Mutational analysis of a minibinder designed against molybdopterin synthase

The binder covers a surface of the molybdopterin synthase catalytic subunit from Actinomycetota where helices, strands and loops meet. Two tryptophans, a phenylalanine and a methionine give this patch a hydrophobic character, while histidines, charged side chains and exposed backbone offer polar partners. All structures and changes in binding described here are computed, not measured in the laboratory.

Target sequence: MTRSAWISTEAIDLAAMLTSVDRPTHGAVASFVGQVRDHDPEAAGEVVALRYTCHPDAGRFIEEVVARTVAEHDSAGETDVSATHRIGDLDVGDLALVVVVGSAHRDLAFTLCRAVVEAIKHELPVWKQQFEVDGSHVWSGMSC

Starting design, 64 residues: VVGELELTSPRVTLKMRAYPMPDGSYFLALKIRDADGRSRLVFGEASSAEAAREAARRVFERAQ

This is the structural model for those sequences.
Amino acid sequence: MTRSAWISTEAIDLAAMLTSVDRPTHGAVASFVGQVRDHDPEAAGEVVALRYTCHPDAGRFIEEVVARTVAEHDSAGETDVSATHRIGDLDVGDLALVVVVGSAHRDLAFTLCRAVVEAIKHELPVWKQQFEVDGSHVWSGMSC
Amino acid sequence: VVGELELTSPRVTLKMRAYPMPDGSYFLALKIRDADGRSRLVFGEASSAEAAREAARRVFERAQ
């Protein structure tokens, strides 16, 4: 079973990630697709660009977070999981976080996908800086 | 597992996340939001979870 988790420095390939969790025995694939929006509650105006930065050890963190979360929800090892968070400079509409889960059963696919997303958002040392139309910026991304 | 602390006053809100490192220390990320809604992000390190909490309290007090 696949247990891939990494930090992306390039655009996320959603189609490749969906293929990576595909098996003849899987009746369900669940995904979360997090993309950059043009609005943020912490920004005064319209957001036009965003920069993600991370701790140098973020690759180890995402591997450990996903492995632990999978062990908690899929002790039998019956799922395939692929997860990545992009860093660097992103435009509105770009994909920042993608989690895909393949499973024989939809309940496990949804439950595990949600759990991995929540664990990454809570525990991954990644931060975002949002740039507004007037050239100013705000820090965000430490909310749960 | 990440350690967290939130401190709030009428003037500022501070949120800290403390990330455990392999050597037993912690990497700290502190987001400070003032009454005007502006925020800043400050990084630090601590030798223990209690040291992390104390560092967050000092930053919070200075931000008043």
């Amino acid at each position: 079973m696949t247990r891939s988790a990494w930090i992306s420095t390039e655009a996320i390939d959603l189609a490749a990630m969906l293929t990576s969790v595909d098996r003849p025995t899987h009746g369900a694939v669940a995904s979360f697709v997090g993309q950059v929006r043009d609005h943020d509650p912490e920004a005064a105006g319209e957001v036009v660009a965003l920069r993600y930065t991370c701790h140098p050890d973020a690759g180890r963190f995402i591997e450990e977070v996903v492995a632990r979360t999978v062990a908690e929800h899929d002790s039998a090892g019956e799922t395939d999981v692929s997860a990545t968070h992009r860093i660097g400079d992103l435009d509105v509409g770009d994909l920042a976080l993608v989690v895909v889960v393949g499973s024989a059963h939809r309940d496990l696919a949804f439950t595990l996908c949600r759990a991995v997303v929540e664990a990454i958002k809570h525990e991954l040392p990644v931060w975002k800086q949002q740039f507004e139309v007037d050239g100013s910026h705000v820090w965000s991304g430490m909310s749960c | 597992v990440v350690g967290e602390l939130e401190l709030t006053s009428p003037r500022v809100t501070l949120k800290m996340r403390a990330y455990p490192m392999p050597d037993g220390s912690y990497f700290l990320a502190l987001k400070i939001r003032d009454a005007d809604g502006r925020s800043r992000l400050v990084f630090g390190e601590a030798s223990s979870a209690e040291a992390a909490r104390e560092a967050a309290r000092r930053v919070f007090e200075r931000a008043q």

The starting design meets the target mainly through its four strands. Binder residues Y19, F27, A29, L41 and F43 gather around target W127, while binder R17 and S39 form hydrogen bonds to the target backbone. Each mutant is made from, and compared with, the best design so far, called the incumbent. Residues belong to the binder unless identified as the target's.

The first mutant combines E4P, M21E and F43K. E4 hydrogen-bonds to target H122, M21 lies against target H55 and F61, and F43 rests on target W127. The combination is predicted to be strongly deleterious and is discarded. The mutant cannot be placed reliably on the target. Exchanging an aromatic ring for a charge beside the tryptophan is a plausible cause, although it is not tested alone.

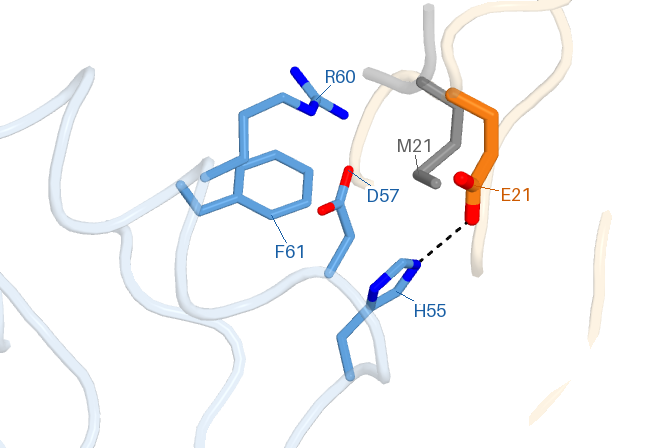
M21E beside target H55, D57, R60 and F61, with the old side chain in gray, the new one in orange and target residues in blue. Throughout, dashed lines are the polar contacts of just the one model drawn; the text goes by what most predictions agree on, which may be fewer bonds.

R17L and Y19W both alter the second strand. R17 hydrogen-bonds to the backbone of target K121 and H122, and Y19 sits against target F61, P125 and W127. This mutant ranks far worse than the starting design, and its binding mode is uncertain. A leucine side chain cannot donate hydrogen bonds, and tryptophan may be too large for the space that tyrosine occupies.

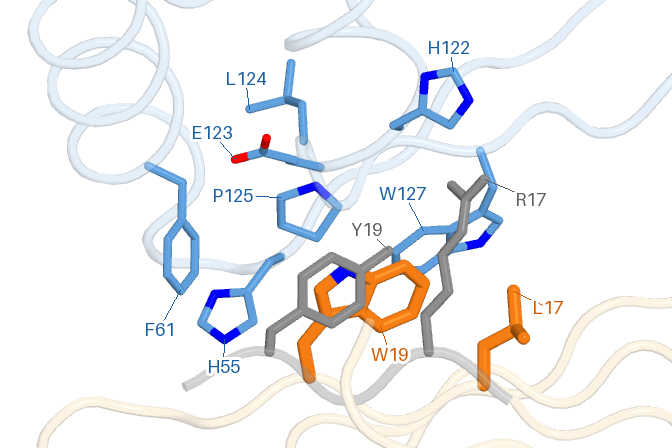
R17L and Y19W with nearby target residues, including F61, H122, P125 and W127.

E4S, M16L and M21S replace the glutamate bonded to target H122, a methionine that grazes target M142, and the methionine covering target H55 and F61. The result is a large predicted loss, with no dependable model of the complex. The two serines may be too short to reach their predecessors' partners.

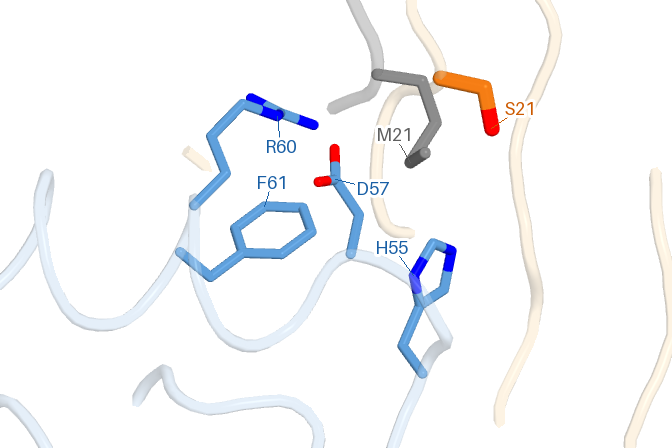
M21S next to target H55, D57, R60 and F61.

The next mutant carries V1R, R17K and R40E. V1 and R40 only brush target E123 and W139, respectively, whereas R17 bonds to the backbone of target K121 and H122. The set is predicted to be beneficial and becomes the incumbent. R1 forms salt bridges with target E72 and E123, despite lying against the like-charged target R68. K17 keeps the bond to target H122 and touches target S143, E40 stays marginal, and R33 gains a hydrogen bond to the backbone of target E42. The added polar contacts may account for the gain, but no single mutation can be credited.

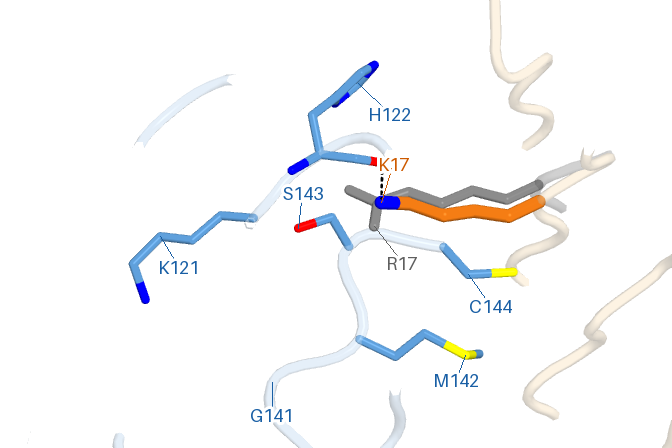
R17K among target K121, H122 and G141 through C144.

E4P and M21E are then paired with K31I. E4 and M21 adjoin target H122 and target H55 and F61, respectively. K31 forms a salt bridge with target E42, bonds to the backbone of target W139 and leans on target W139 and M142. The mutant is computed to be unfavorable and is not kept. P4 touches target C144, E21 engages target H55 and R60, and I31 lies against target W139, S140 and M142. In this background, the new contacts may not repay the loss of the lysine's polar bonds and of the contact between V2 and target E123.

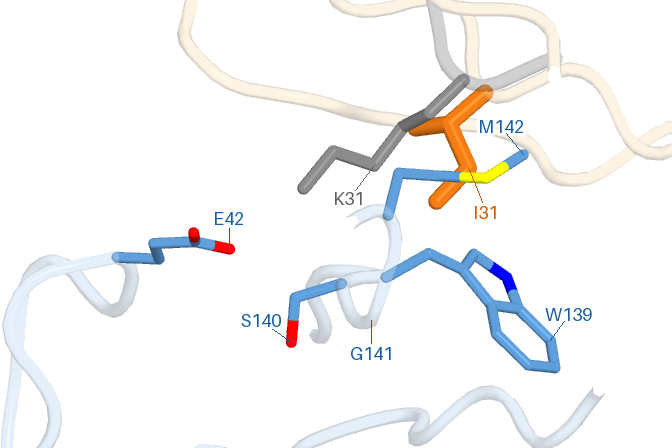
K31I with target E42 and W139 through M142.

K17W, Y19F and F27R affect the lysine bonded to target H122 and two aromatic neighbors of target W127, of which F27 also meets target H55. A large loss is predicted, and no trustworthy arrangement of the two chains emerges. Arginine at position 27 would bring charge into the hydrophobic cluster, and tryptophan may fit poorly in place of a flexible lysine. The effect of removing the tyrosine hydroxyl cannot be separated from these.

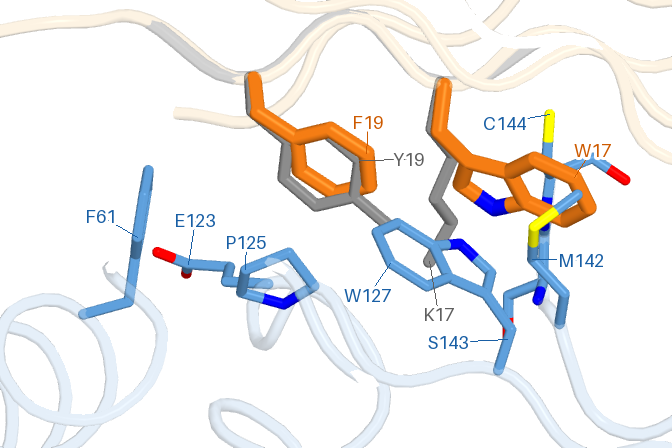
Y19F and K17W laid onto the earlier design's pose, near target F61, P125, W127 and S143.

R1Q, V2K and M21Y change the arginine paired with target E72 and E123, the valine touching target E123, and the methionine on target H55 and F61. Together they are computed to be highly unfavorable. The binder's position is unresolved, so lost salt bridges at the N terminus and a bulky ring at position 21 are only candidate explanations.

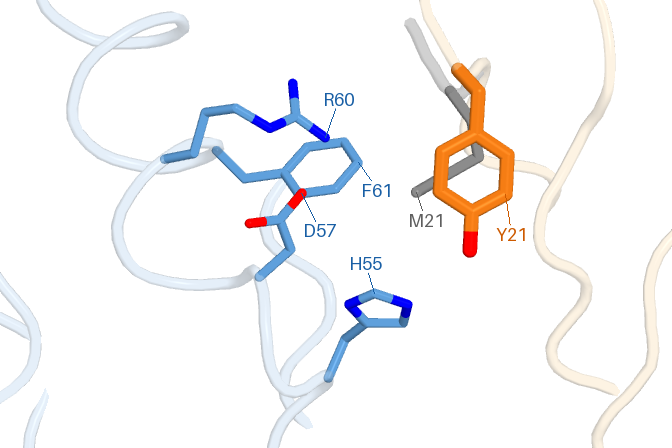
M21Y superimposed on the earlier design's pose, with target H55, D57, R60 and F61.

K31I returns alongside S39T and S47A. K31 pairs with target E42, both K31 and S39 bond to the backbone of target W139, and S47 has no persistent target contact. This mutant ranks better, and all three mutations are carried forward. I31 again lies against target W139, S140 and M142, while T39 keeps the backbone bond and adds packing against target W139. K15 and R33 now form salt bridges with target E42. The two branched side chains probably cover the tryptophan more fully, while basic neighbors take over the lysine's charge pairing.

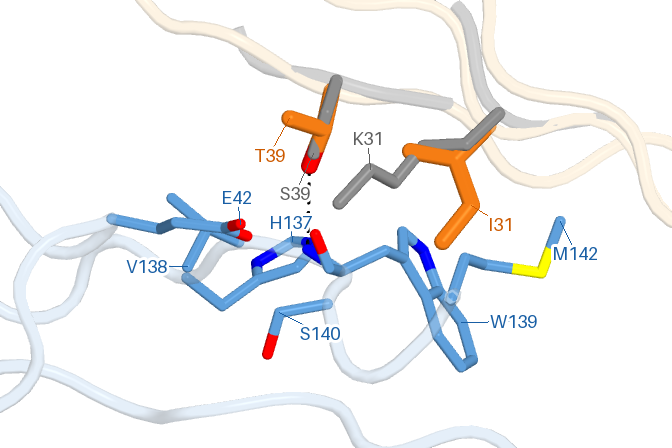
K31I and S39T near target E42, V138, W139 and M142.

I31K, T39E and V42I replace those two neighbors of target W139 and a valine with no regular partner on the target. The change is predicted to be deleterious, so the incumbent stands. The restored K31 does not recover its former contacts, E39 sits near the like-charged target E42, and K15 loses its salt bridge. Binder I42 stays out of the interface. Reduced coverage of the tryptophan and repulsion between the carboxylates are likely contributors.

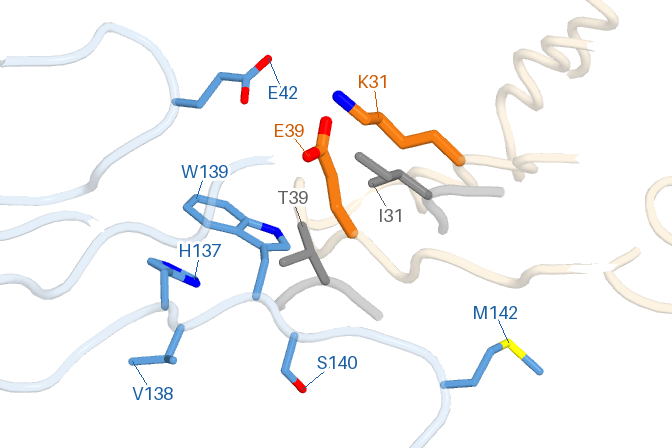
I31K and T39E beside target E42, W139, S140 and M142.

M21D and P22E introduce adjacent acids where M21 meets target H55 and F61 and P22 rests against target R60. The pair ranks far worse and yields no reliable complex. Although the arginine offers a positive charge, nearby target D57 may disfavor two acids, and removing proline may loosen the binder's loop.

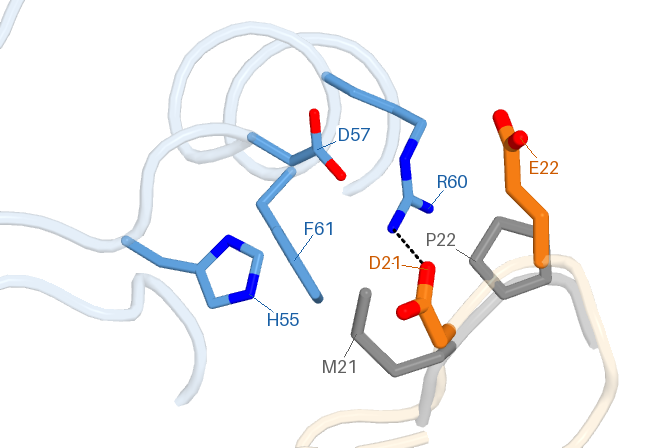
M21D and P22E with target H55, D57, R60 and F61.

G3I is next combined with E4P and M21E. G3 makes no lasting target contact, E4 now only skims target H122, and M21 still covers target H55 and F61. The outcome is a predicted gain, making this mutant the incumbent. E21 hydrogen-bonds to target H55 and forms a salt bridge with target R60, despite the proximity of target D57. P4 and K15 touch target C144, and K17 gains a bond to the backbone of target S143. Because E4P and M21E also occur in two rejected mutants, their value appears to depend on the surrounding sequence. I3 does not engage the target, so contacts do not reveal its role.

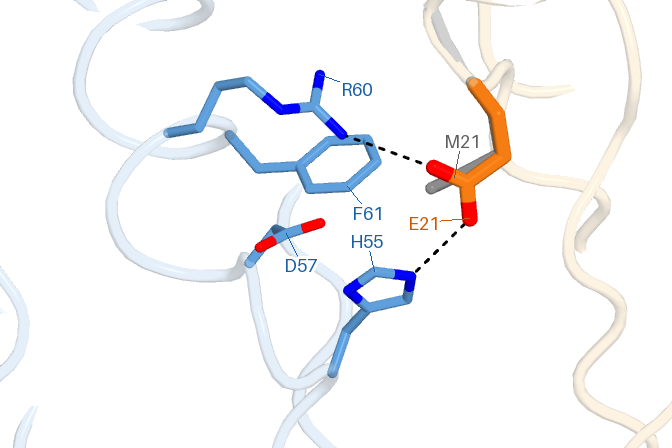
M21E among target H55, D57, R60 and F61.

M16L's position is revisited with M16V, together with L41F. M16 is at the edge of target M142, while L41 contacts both target W127 and W139. These mutations are predicted to be severely deleterious, leaving the binding geometry undefined. Phenylalanine may crowd the two tryptophans, although an effect of valine on the binder's own fold cannot be excluded.

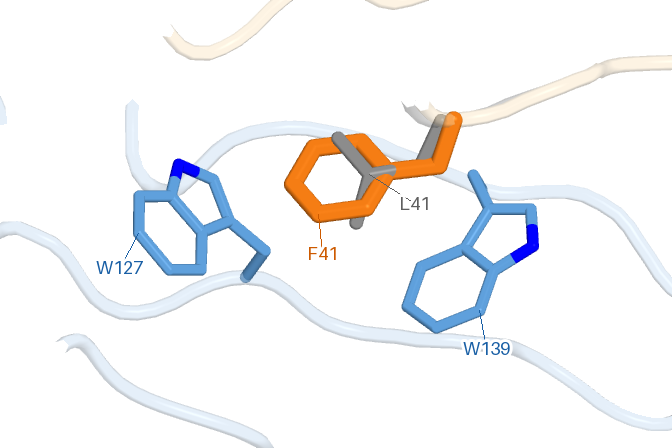
L41F with target W127 and W139.

K15F, K17S and R33N replace three basic residues. K15 touches target C144, K17 bonds to the backbone of target H122 and S143, and R33 holds target E42 through a salt bridge and a backbone hydrogen bond. The predicted loss is large, and the mutant has no convincing placement. Long, positively charged side chains probably reach acceptors that a phenyl ring or shorter polar groups cannot serve.

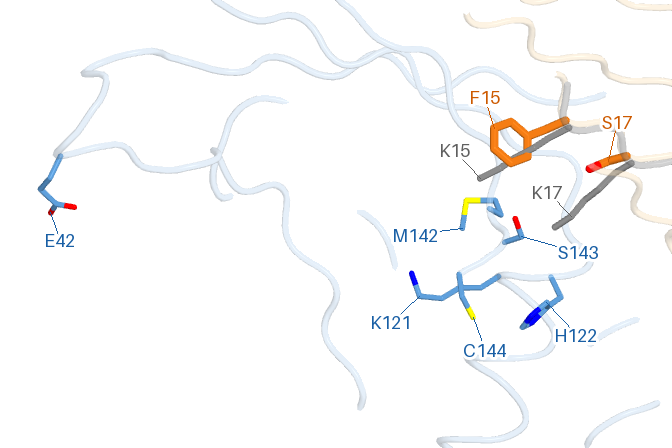
K17S and K15F near target E42, H122, M142, S143 and C144.

E6K and E54A remove two acids, one in glancing contact with target C144 and one on the binder's helix with no consistent target partner. The mutant is computed to be favorable and replaces the incumbent. K6 remains marginal and A54 stays off the interface. K15 gains packing and a backbone hydrogen bond with target M142, while R33 loses its salt bridge to target E42. These shifts do not clearly explain the gain; the change in overall charge may contribute.

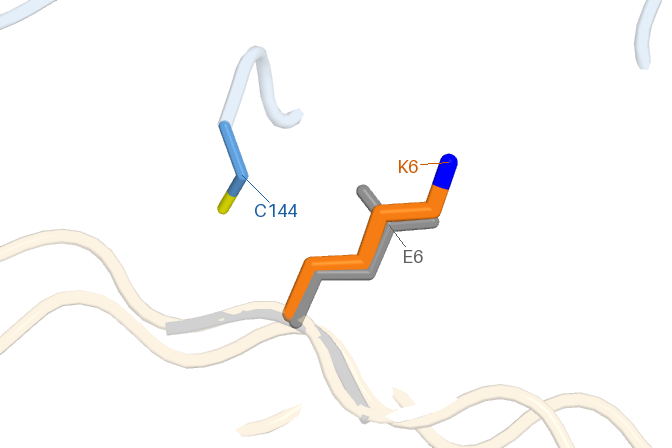
E6K beside target C144.

M16L, I31L and L41I exchange one hydrophobic side chain for another at each site. M16 brushes target M142 and C144, I31 covers target W139 and M142, and L41 touches target W127 and W139. The mutant ranks worse and is set aside. The new side chains keep these partners, with L31 adding target S140, but K17 loses a bond to the backbone of target K121. The contacts explain little here, although altered branching may subtly spoil the fit.

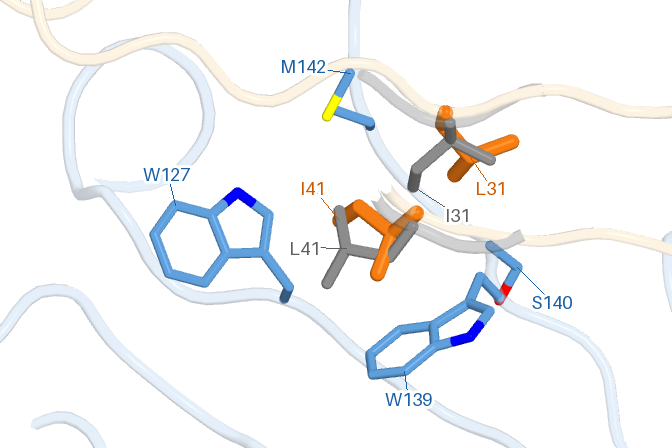
I31L and L41I with target W127, W139, S140 and M142.

R1V, I31E and T39S follow. R1 no longer has a stable target contact, I31 lies on target W139 and M142, and T39 rests against target V138 and W139. The combination is computed to be strongly unfavorable. V1 stays unengaged, E31 leaves the tryptophan and sits near the acidic target E42, and S39 keeps the backbone bond without the packing. P4 and K15 also lose target C144. Repulsion and poorer hydrophobic coverage seem to outweigh new bonds from R33 to target E42 and W139.

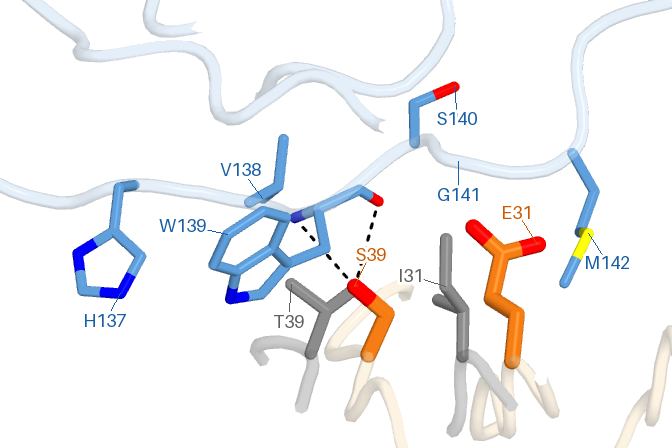
I31E and T39S along target H137 through M142.

K17R and A29I enlarge two side chains. K17 bonds to the backbone of target K121, H122 and S143, and A29 sits against target W127. This mutant ranks far below the incumbent. R17 keeps the bonds to target K121 and S143 but not H122, I29 reaches target M142 as well as W127, and Y19 gains target L124. However, P4 loses target C144 and K15 loses target M142. The extra bulk may displace the target's C-terminal loop, making the added contacts a poor exchange.

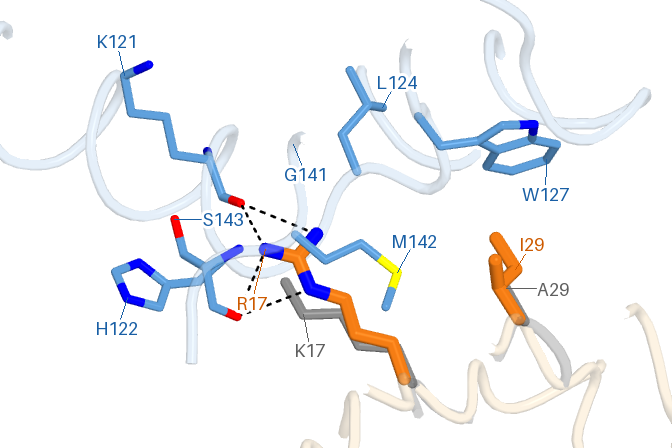
K17R and A29I near target K121, H122, W127, M142 and S143.

The best design overall is the incumbent established by E6K and E54A. It carries V1R, G3I, E4P, E6K, R17K, M21E, K31I, S39T, R40E, S47A and E54A, ranks far better than the starting design, and has a confidently predicted interface.

Final design: RVIPLKLTSPRVTLKMKAYPEPDGSYFLALIIRDADGRTELVFGEAASAEAARAAARRVFERAQ

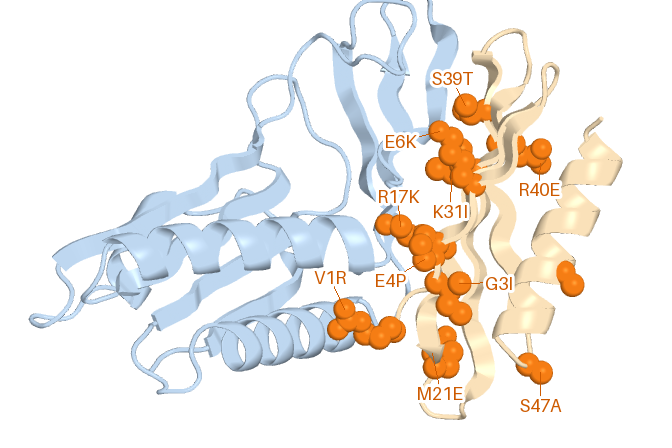
The whole final complex, with the target in pale blue, the binder in pale orange and side chains that differ from the start as orange spheres.

For this target, the predictions favor a closely fitted hydrophobic face over the two tryptophans. Aromatic Y19, F27 and F43, small A29 and aliphatic L41 surround target W127, while L41 and the beta-branched I31 and T39 cover target W139, with T39 also bonding to its backbone. Around this center they favor long basic side chains: K17 for the backbone of target K121, H122 and S143, K15 for target E42 and M142, and R33 for the backbone of target E42. In a suitable background, E21 pairs with target H55 and R60, and P4 and P22 rest against target C144 and R60, respectively.

Since every mutant carries several mutations, the cautions apply to patterns more firmly than to single residues. The predictions disfavor combinations that put charge at positions 27 or 43, place acids at positions 31 or 39 near target E42, add bulk at positions 19, 29 or 41, or remove the long hydrogen-bond donors at positions 15, 17 and 33.